Mutating a minibinder against a gammaproteobacterial FHA domain

The target is a forkhead-associated (FHA) domain from Gammaproteobacteria. Its site is a patch of beta strands and neighbouring loops, mixing hydrophobic side chains with amides, charges and exposed backbone. The binder is a helical protein of 93 residues.

Target sequence: MPMLAQLIDDVVANKFLLEKREIVIGRHPNCDIQINDIAVSGKHALIEVEQNQYMEGVLDVFISDNGSTNGTFVNDEKVSGRRRLNNNDVVRVAWNAFTFIDGAESTLEKTAYTLDE

Starting binder: GVEEFKALFRRLIKEVHATAEKDAARALALIREFLKEAAKLPPEERIRLGARRGNALYIAFENAAPPEVRELARRPREEFYEEYERLRRELKQ

The two are predicted to dock like this:
């Protein structure tokens, strides 16, 4: 199961499973990942989860910026258009950084081997 | 020191997740405790260490607390943002 994990001081501060085909990140309370930070736009970024057309059971995950004021960044590069996320990519929205974990390493029961479990 | 501040964060983020659903007031008090300790840091370190960790604590609250009590964090979070933006402006050259 792909996820965004906020890793701070060697712990998972926050974890969001990407269980829908479309996940909205933003300040608005109806967003799937709510970040109620004034620096975050109401509907800041969109994540899309798609079945891989070549490998059954494999998911491809993409991110795009939804016209946000402060931009969306992957590995410190501003997103323009639709960008595919690879395992361990760092997604940043304002002051908030999340590591993308694609779940493929788990085979598929362990999704975050850097957690204290 | 920095390591003690990080240890405080590691404890408080866990406690916020554990309490936000059933005791929103306590969860918010834990966040205030964190921010009070962050305020003891020099401005540059306060921004570098406090901004991202304070945001994480509020995110934990917002995604664990029942919808009817999430509003309790709105004004405190606005004050947190305003304070840190002011510090950033004061530190620009």
């Amino acid at each position: 199961m792909p996820m965004l994990a906020q890793l701070i001081d060697d712990v998972v501060a926050n974890k969001f499973l990407l269980e829908k085909r479309e996940i909205v990140i933003g300040r608005h309370p109806n967003c799937d990942i709510q970040i109620n930070d004034i620096a975050v736009s109401g509907k800041h970024a969109l994540i899309e989860v798609e079945q891989n057309q070549y490998m059954e059971g494999v998911l491809d995950v993409f991110i795009s910026d939804n016209g946000s004021t402060n931009g969306t960044f992957v590995n410190d590069e501003k997103v323009s258009g639709r960008r595919r996320l690879n395992n361990n990519d760092v997604v940043r929205v304002a002051w908030n950084a999340f590591t993308f974990i694609d779940g493929a390493e788990s085979t598929l029961e362990k999704t975050a081997y850097t957690l204290d479990e | 020191g920095v390591e003690e501040f990080k240890a405080l964060f590691r404890r408080l983020i866990k406690e916020v997740h554990a309490t936000a659903e059933k005791d929103a007031a306590r969860a918010l008090a834990l966040i205030r405790e964190f921010l009070k300790e962050a305020a003891k840091l020099p401005p540059e370190e306060r921004i570098r260490l406090g901004a991202r960790r304070g945001n994480a604590l509020y995110i934990a609250f917002e995604n664990a607390a029942p919808p009817e009590v999430r509003e309790l964090a709105r004004r405190p979070r606005e004050e947190f943002y305003e304070e840190y933006e002011r510090l950033r402006r004061e530190l620009k050259q």

All structures and outcomes here are predictions from a structural model, plausible but unverified by experiment. Each mutant is built on and compared with the template, meaning the best design so far.

1. Q: Would Glu85→Val help or hurt the interaction with the target? A: Neither, really, in the prediction. This position in binder helix 4 only grazes target Trp95 with either side chain, so exchanging a charge for a small hydrophobic group seems to matter little in this pose. The starting binder remains the template.

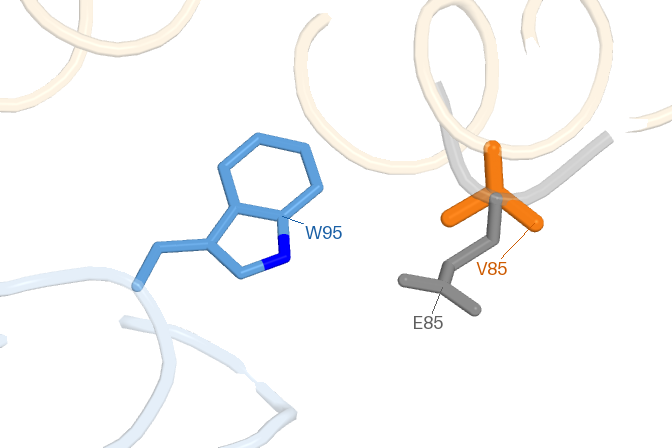
Glu85→Val beside target Trp95, with the old side chain gray, the new one orange and the target blue. Dashes in these pictures mark polar contacts in a single prediction; the text goes by what most predictions agree on, which may be fewer bonds.

2. Q: If we make Phe9→Val, do we lose affinity? A: Yes, predicted affinity falls sharply. The phenylalanine in helix 1 lies against target Ile8, Asp9 and Ala13, whereas with valine the binder finds no reliable placement. A short side chain probably cannot span that patch, and Phe9 stays.

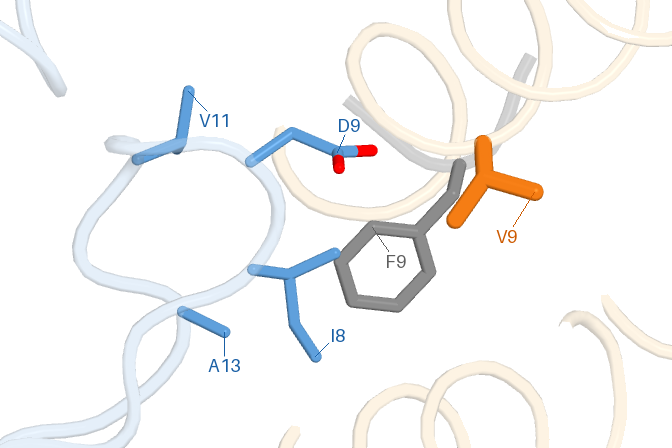
Phe9→Val with target Ile8, Asp9, Val11 and Ala13.

3. Q: If Arg52→Tyr were adopted, would it be worth keeping? A: Not especially; modelled binding barely changes. The arginine in helix 3 touches target Ile8 and hydrogen-bonds to the backbone of target Leu7. Tyrosine instead meets target Arg92, Trp95, Asn96 and Ala97. Elsewhere one hydrogen bond is gained and another lost, so the changes may cancel. The template is unchanged.

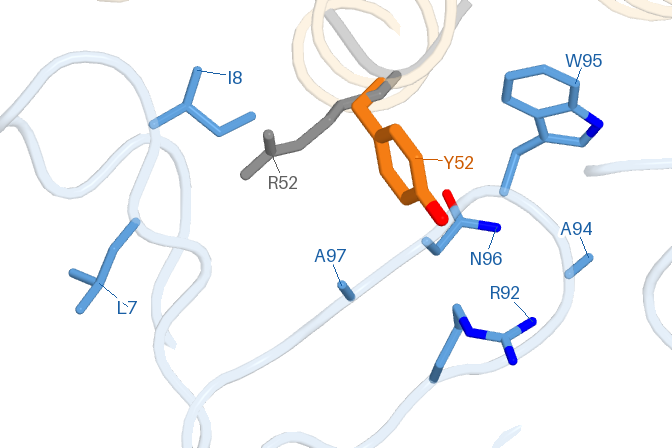
Arg52→Tyr with target Leu7, Ile8, Arg92 and Ala94 through Ala97.

4. Q: Would Arg52→Pro + Ala64→Asn + Glu78→Ile help or hurt? A: Help, the model predicts, and this mutant becomes the template. The binder shifts, and position 52 leaves target Leu7 and Ile8 for target Asn36. Along helix 3, Ile47 now meets target Ile38, Ala51 meets target Asn36, and Asn55 hydrogen-bonds to the backbone of target Gln34. Some contacts go, including binder Ile59 against target Ile35. Binder Asn64 has no lasting contact, and Ile78 only brushes target Pro29. The new seating probably explains the gain, but no single mutation can be credited.

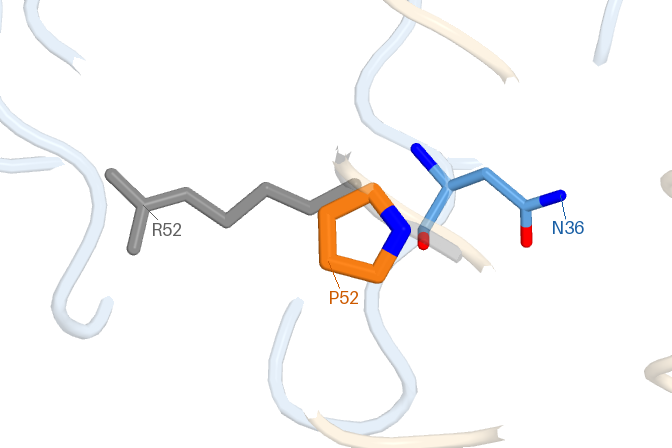
Arg52→Pro beside target Asn36, with the old binder overlaid on the new pose.

5. Q: Does Tyr81→Trp cost us affinity? A: Yes, affinity is expected to fall, so Tyr81 stays. This helix 4 tyrosine rests on target Arg27 and Pro29, while tryptophan lies against target Asp37, Ile38, Ala39 and Trp95. The larger ring seems to favor another pose, which sacrifices the contacts just gained by binder Ile47, Ala51 and Asn55.

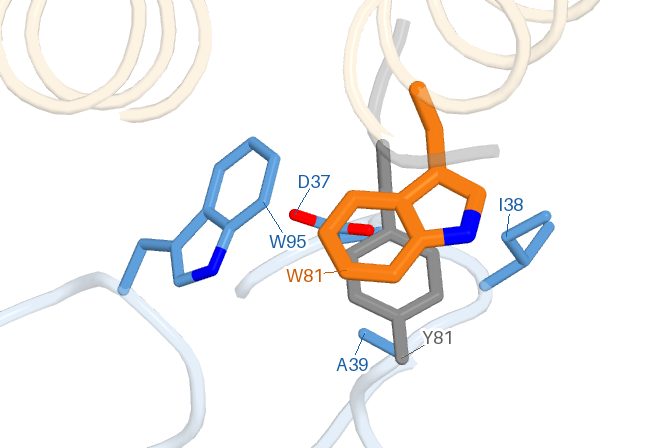
Tyr81→Trp with target Asp37, Ile38, Ala39 and Trp95, the old binder overlaid on the new pose.

6. Q: Would Glu85→Asp be worth keeping? A: No, predicted binding declines steeply. In the template's shifted pose, Glu85 forms a salt bridge with target Arg27. Aspartate keeps the charge but is one carbon shorter, apparently too short to reach, and helix 3 also loses contacts with target Asn36 and Ile38. A position that tolerates change in one pose can matter in another.

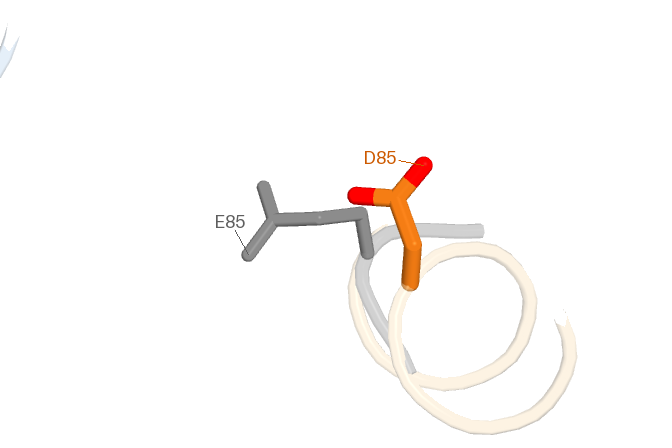
Glu85→Asp, with the old binder overlaid on the new pose.

7. Q: Would Ile13→Ala help or hurt the interaction? A: Hurt, by the prediction, so the isoleucine stays. It sits in helix 1 against target Ala13, whereas its replacement touches target Leu115 in an altered pose. Binder Lys6 gains a salt bridge to target Asp9, but binder Arg10 loses its hydrogen bond to that residue's backbone. The larger side chain probably helps seat the helix.

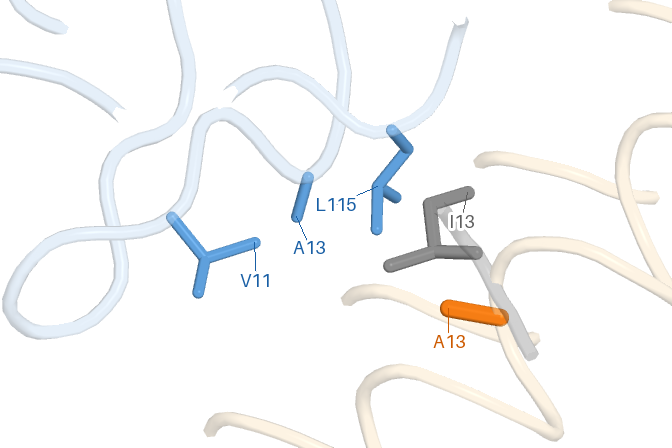
Binder Ile13→Ala with target Val11, Ala13 and Leu115.

8. Q: If we make Ile13→Leu + Tyr81→Ala + Arg88→Lys, do we lose affinity? A: Yes, computed affinity drops greatly, and none is kept. Leucine still touches target Ala13, but alanine trades target Arg27 and Pro29 for Ile38. In helix 4, position 88 leaves target Asn36 and Ile38 for Trp95 as the binder moves. Losing the tyrosine ring may contribute, though the three effects cannot be separated.

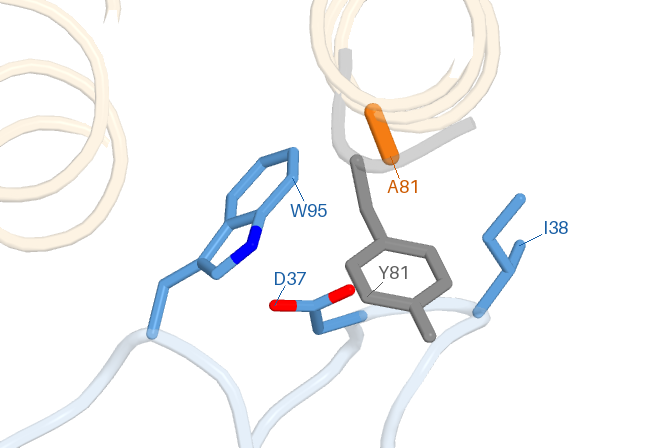
Tyr81→Ala with target Asp37, Ile38 and Trp95, the old binder overlaid on the new pose.

9. Q: Is Asn55→His + Ala60→Ser + Arg77→Tyr worth adopting? A: No, modelled binding declines. Binder Asn55 and Arg77 both hydrogen-bond to target Gln34. In the mutant's shifted pose, histidine bonds to target Asp37 and tyrosine leans on target Asn36 and Asp37, while serine preserves a backbone hydrogen bond with target Asn14. Releasing Gln34 is a plausible cost, but the result belongs to the whole set.

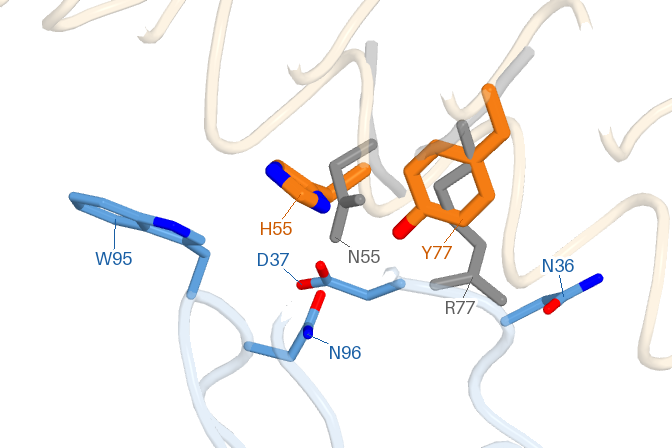
Asn55→His + Arg77→Tyr with target Asn36, Asp37, Trp95 and Asn96, the old binder overlaid on the new pose.

10. Q: Would Phe9→Ile help or hurt? A: It is predicted to hurt badly and is dropped. Isoleucine reaches target Ile8 but neither Asp9 nor Ala13, and binder Lys6 and Arg10 lose contacts with target Asp9 as the pose moves. Together with the valine mutant, this suggests that hydrophobicity alone cannot replace the broad ring.

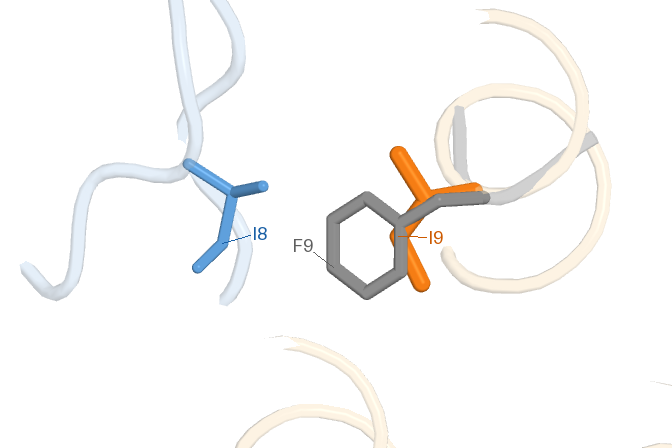
Phe9→Ile beside target Ile8, with the old binder overlaid on the new pose.

11. Q: If we make Asn55→His alone, do we lose affinity? A: Yes, the predicted loss is large, so Asn55 stays. Its amide bonds to the backbone of target Gln34 while lying against target Asn36. Histidine holds no lasting contact, and binder Ile47 and Ala51 lose their partners too. The bulkier ring probably cannot reproduce the amide's geometry.

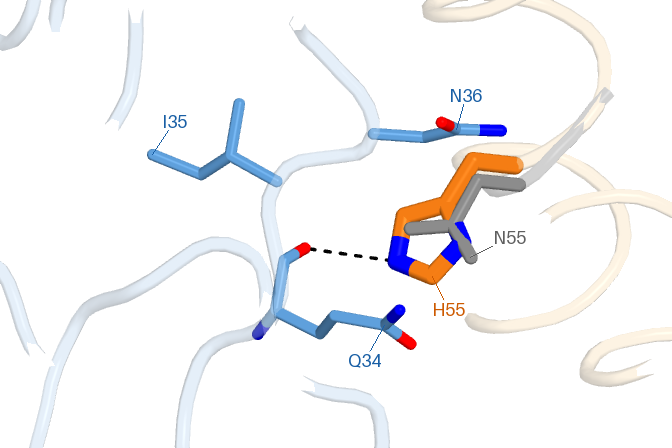
Asn55→His with target Gln34, Ile35 and Asn36.

12. Q: If Arg88→Tyr were adopted, would it be worth keeping? A: Yes, predicted binding improves, and this becomes the template. The arginine hydrogen-bonds to target Asn36 and touches target Ile38, but brings a positive charge close to target Arg27. Tyrosine keeps the Ile38 contact without that repulsion, which may outweigh the lost hydrogen bond.

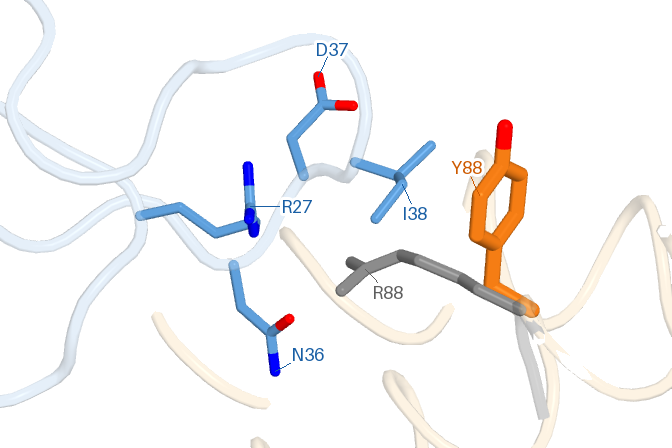
Arg88→Tyr with target Arg27, Asn36, Asp37 and Ile38.

13. Q: Would Tyr88→Met help or hurt? A: Hurt, and greatly, in the model. Methionine is also uncharged, yet it fails to keep the contact with target Ile38. Removing the charge therefore seems insufficient unless the side chain also settles against the target. Tyr88 stays.

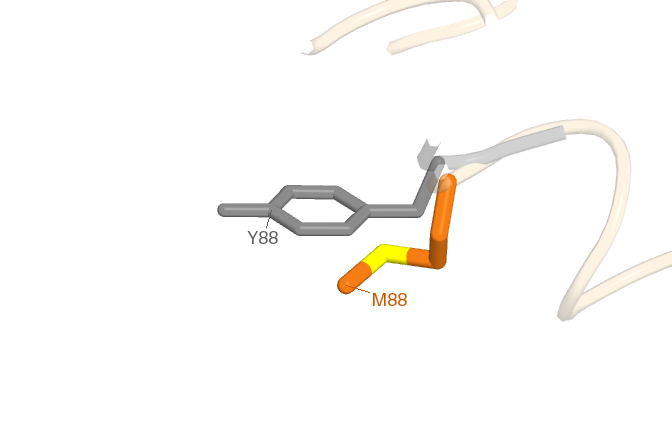
Tyr88→Met, with the old binder overlaid on the new pose.

14. Q: Do we lose affinity with Tyr88→Phe? A: Yes, computed affinity falls a long way, and the template stands. Only a hydroxyl is removed, yet the ring leaves target Ile38 and binder Phe9 loses target Ala13. The hydroxyl may help position the ring, but it shows no hydrogen bond to the target, so the contacts leave its role unexplained.

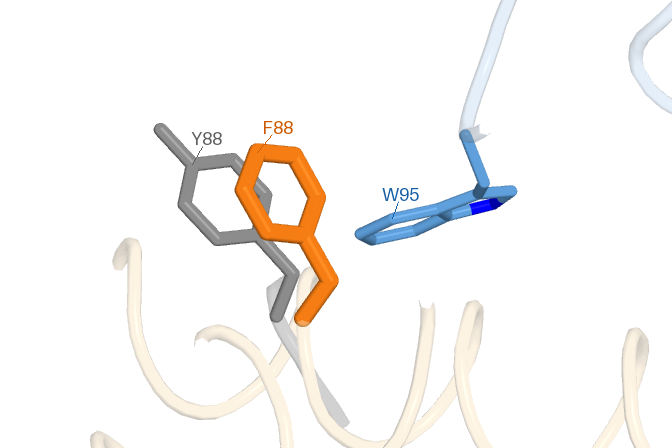
Tyr88→Phe with target Trp95, the old binder overlaid on the new pose.

15. Q: Would Arg10→Phe be worth keeping? A: No, binding is expected to decline severely. The helix 1 arginine lies along target Asp9 and Val11 and hydrogen-bonds to the Asp9 backbone. Phenylalanine touches both and adds target Ile8, but cannot donate that bond, and binder Lys6 and Phe9 lose contacts. The extra packing apparently does not compensate.

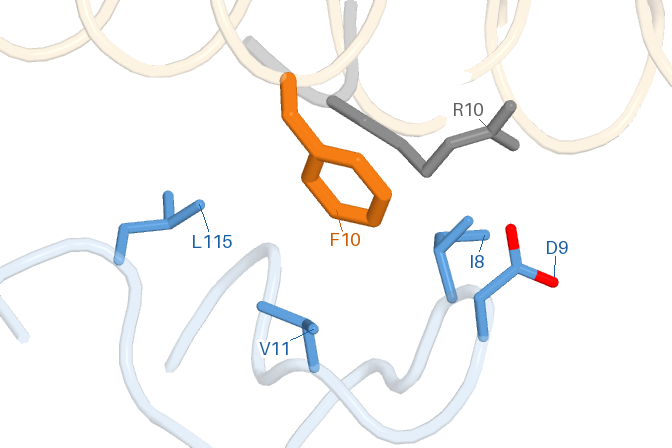
Arg10→Phe with target Ile8, Asp9, Val11 and Leu115.

16. Q: Would Tyr84→Pro help or hurt the interaction? A: It is predicted to hurt greatly and is not kept. The tyrosine only skims target Asn36, and proline makes no stable contact. Lacking a backbone NH, proline probably distorts helix 4. The binder shifts, and its Arg10 and Asn55 lose their hydrogen bonds to the backbone of target Asp9 and Gln34.

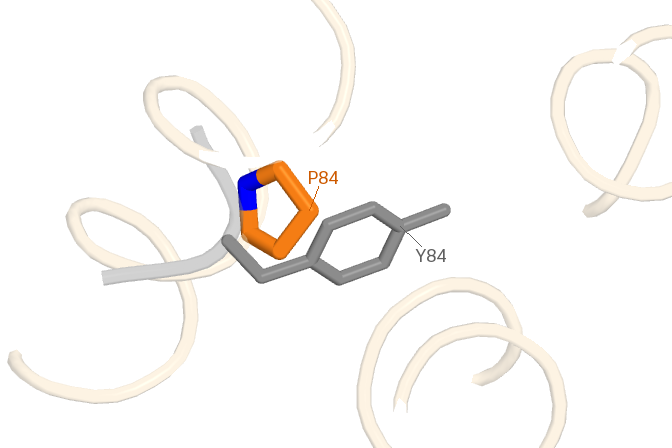
Tyr84→Pro, with the old binder overlaid on the new pose.

The best design is mutant 12, carrying Arg52→Pro + Ala64→Asn + Glu78→Ile + Arg88→Tyr. It is predicted to be far better than the starting binder, and its interface is modelled with confidence.

Final binder: GVEEFKALFRRLIKEVHATAEKDAARALALIREFLKEAAKLPPEERIRLGAPRGNALYIAFENNAPPEVRELARRPRIEFYEEYERLYRELKQ

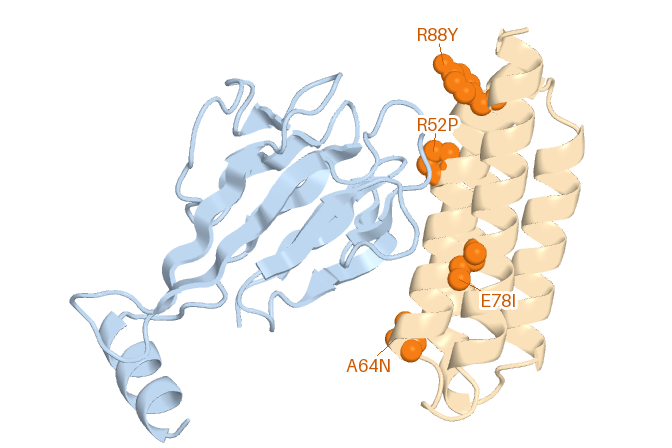
The final complex, with the target pale blue, the binder pale orange and side chains that differ from the start as orange spheres.

On the target's strands, the predictions favor a helix 1 with a broad aromatic ring at position 9, an arginine at 10 bonding to the backbone of target Asp9, and a sizeable hydrophobic side chain at 13. Helix 3 adds a salt bridge from Arg53 to target Asp9, and Ile59 against target Asn14 and Phe16, though neither is tested by mutation.

Around the target's loops, they favor a compact amide at binder position 55 for target Gln34, tyrosine at 81 against target Arg27 and Pro29, a full-length glutamate at 85 for target Arg27, and specifically tyrosine at 88 against target Ile38. They argue against shrinking the helix 1 anchors, enlarging positions 55 or 81, placing positive charge beside target Arg27, and putting proline at binder position 84. New contacts deserve caution when they come with a shift that loosens this network.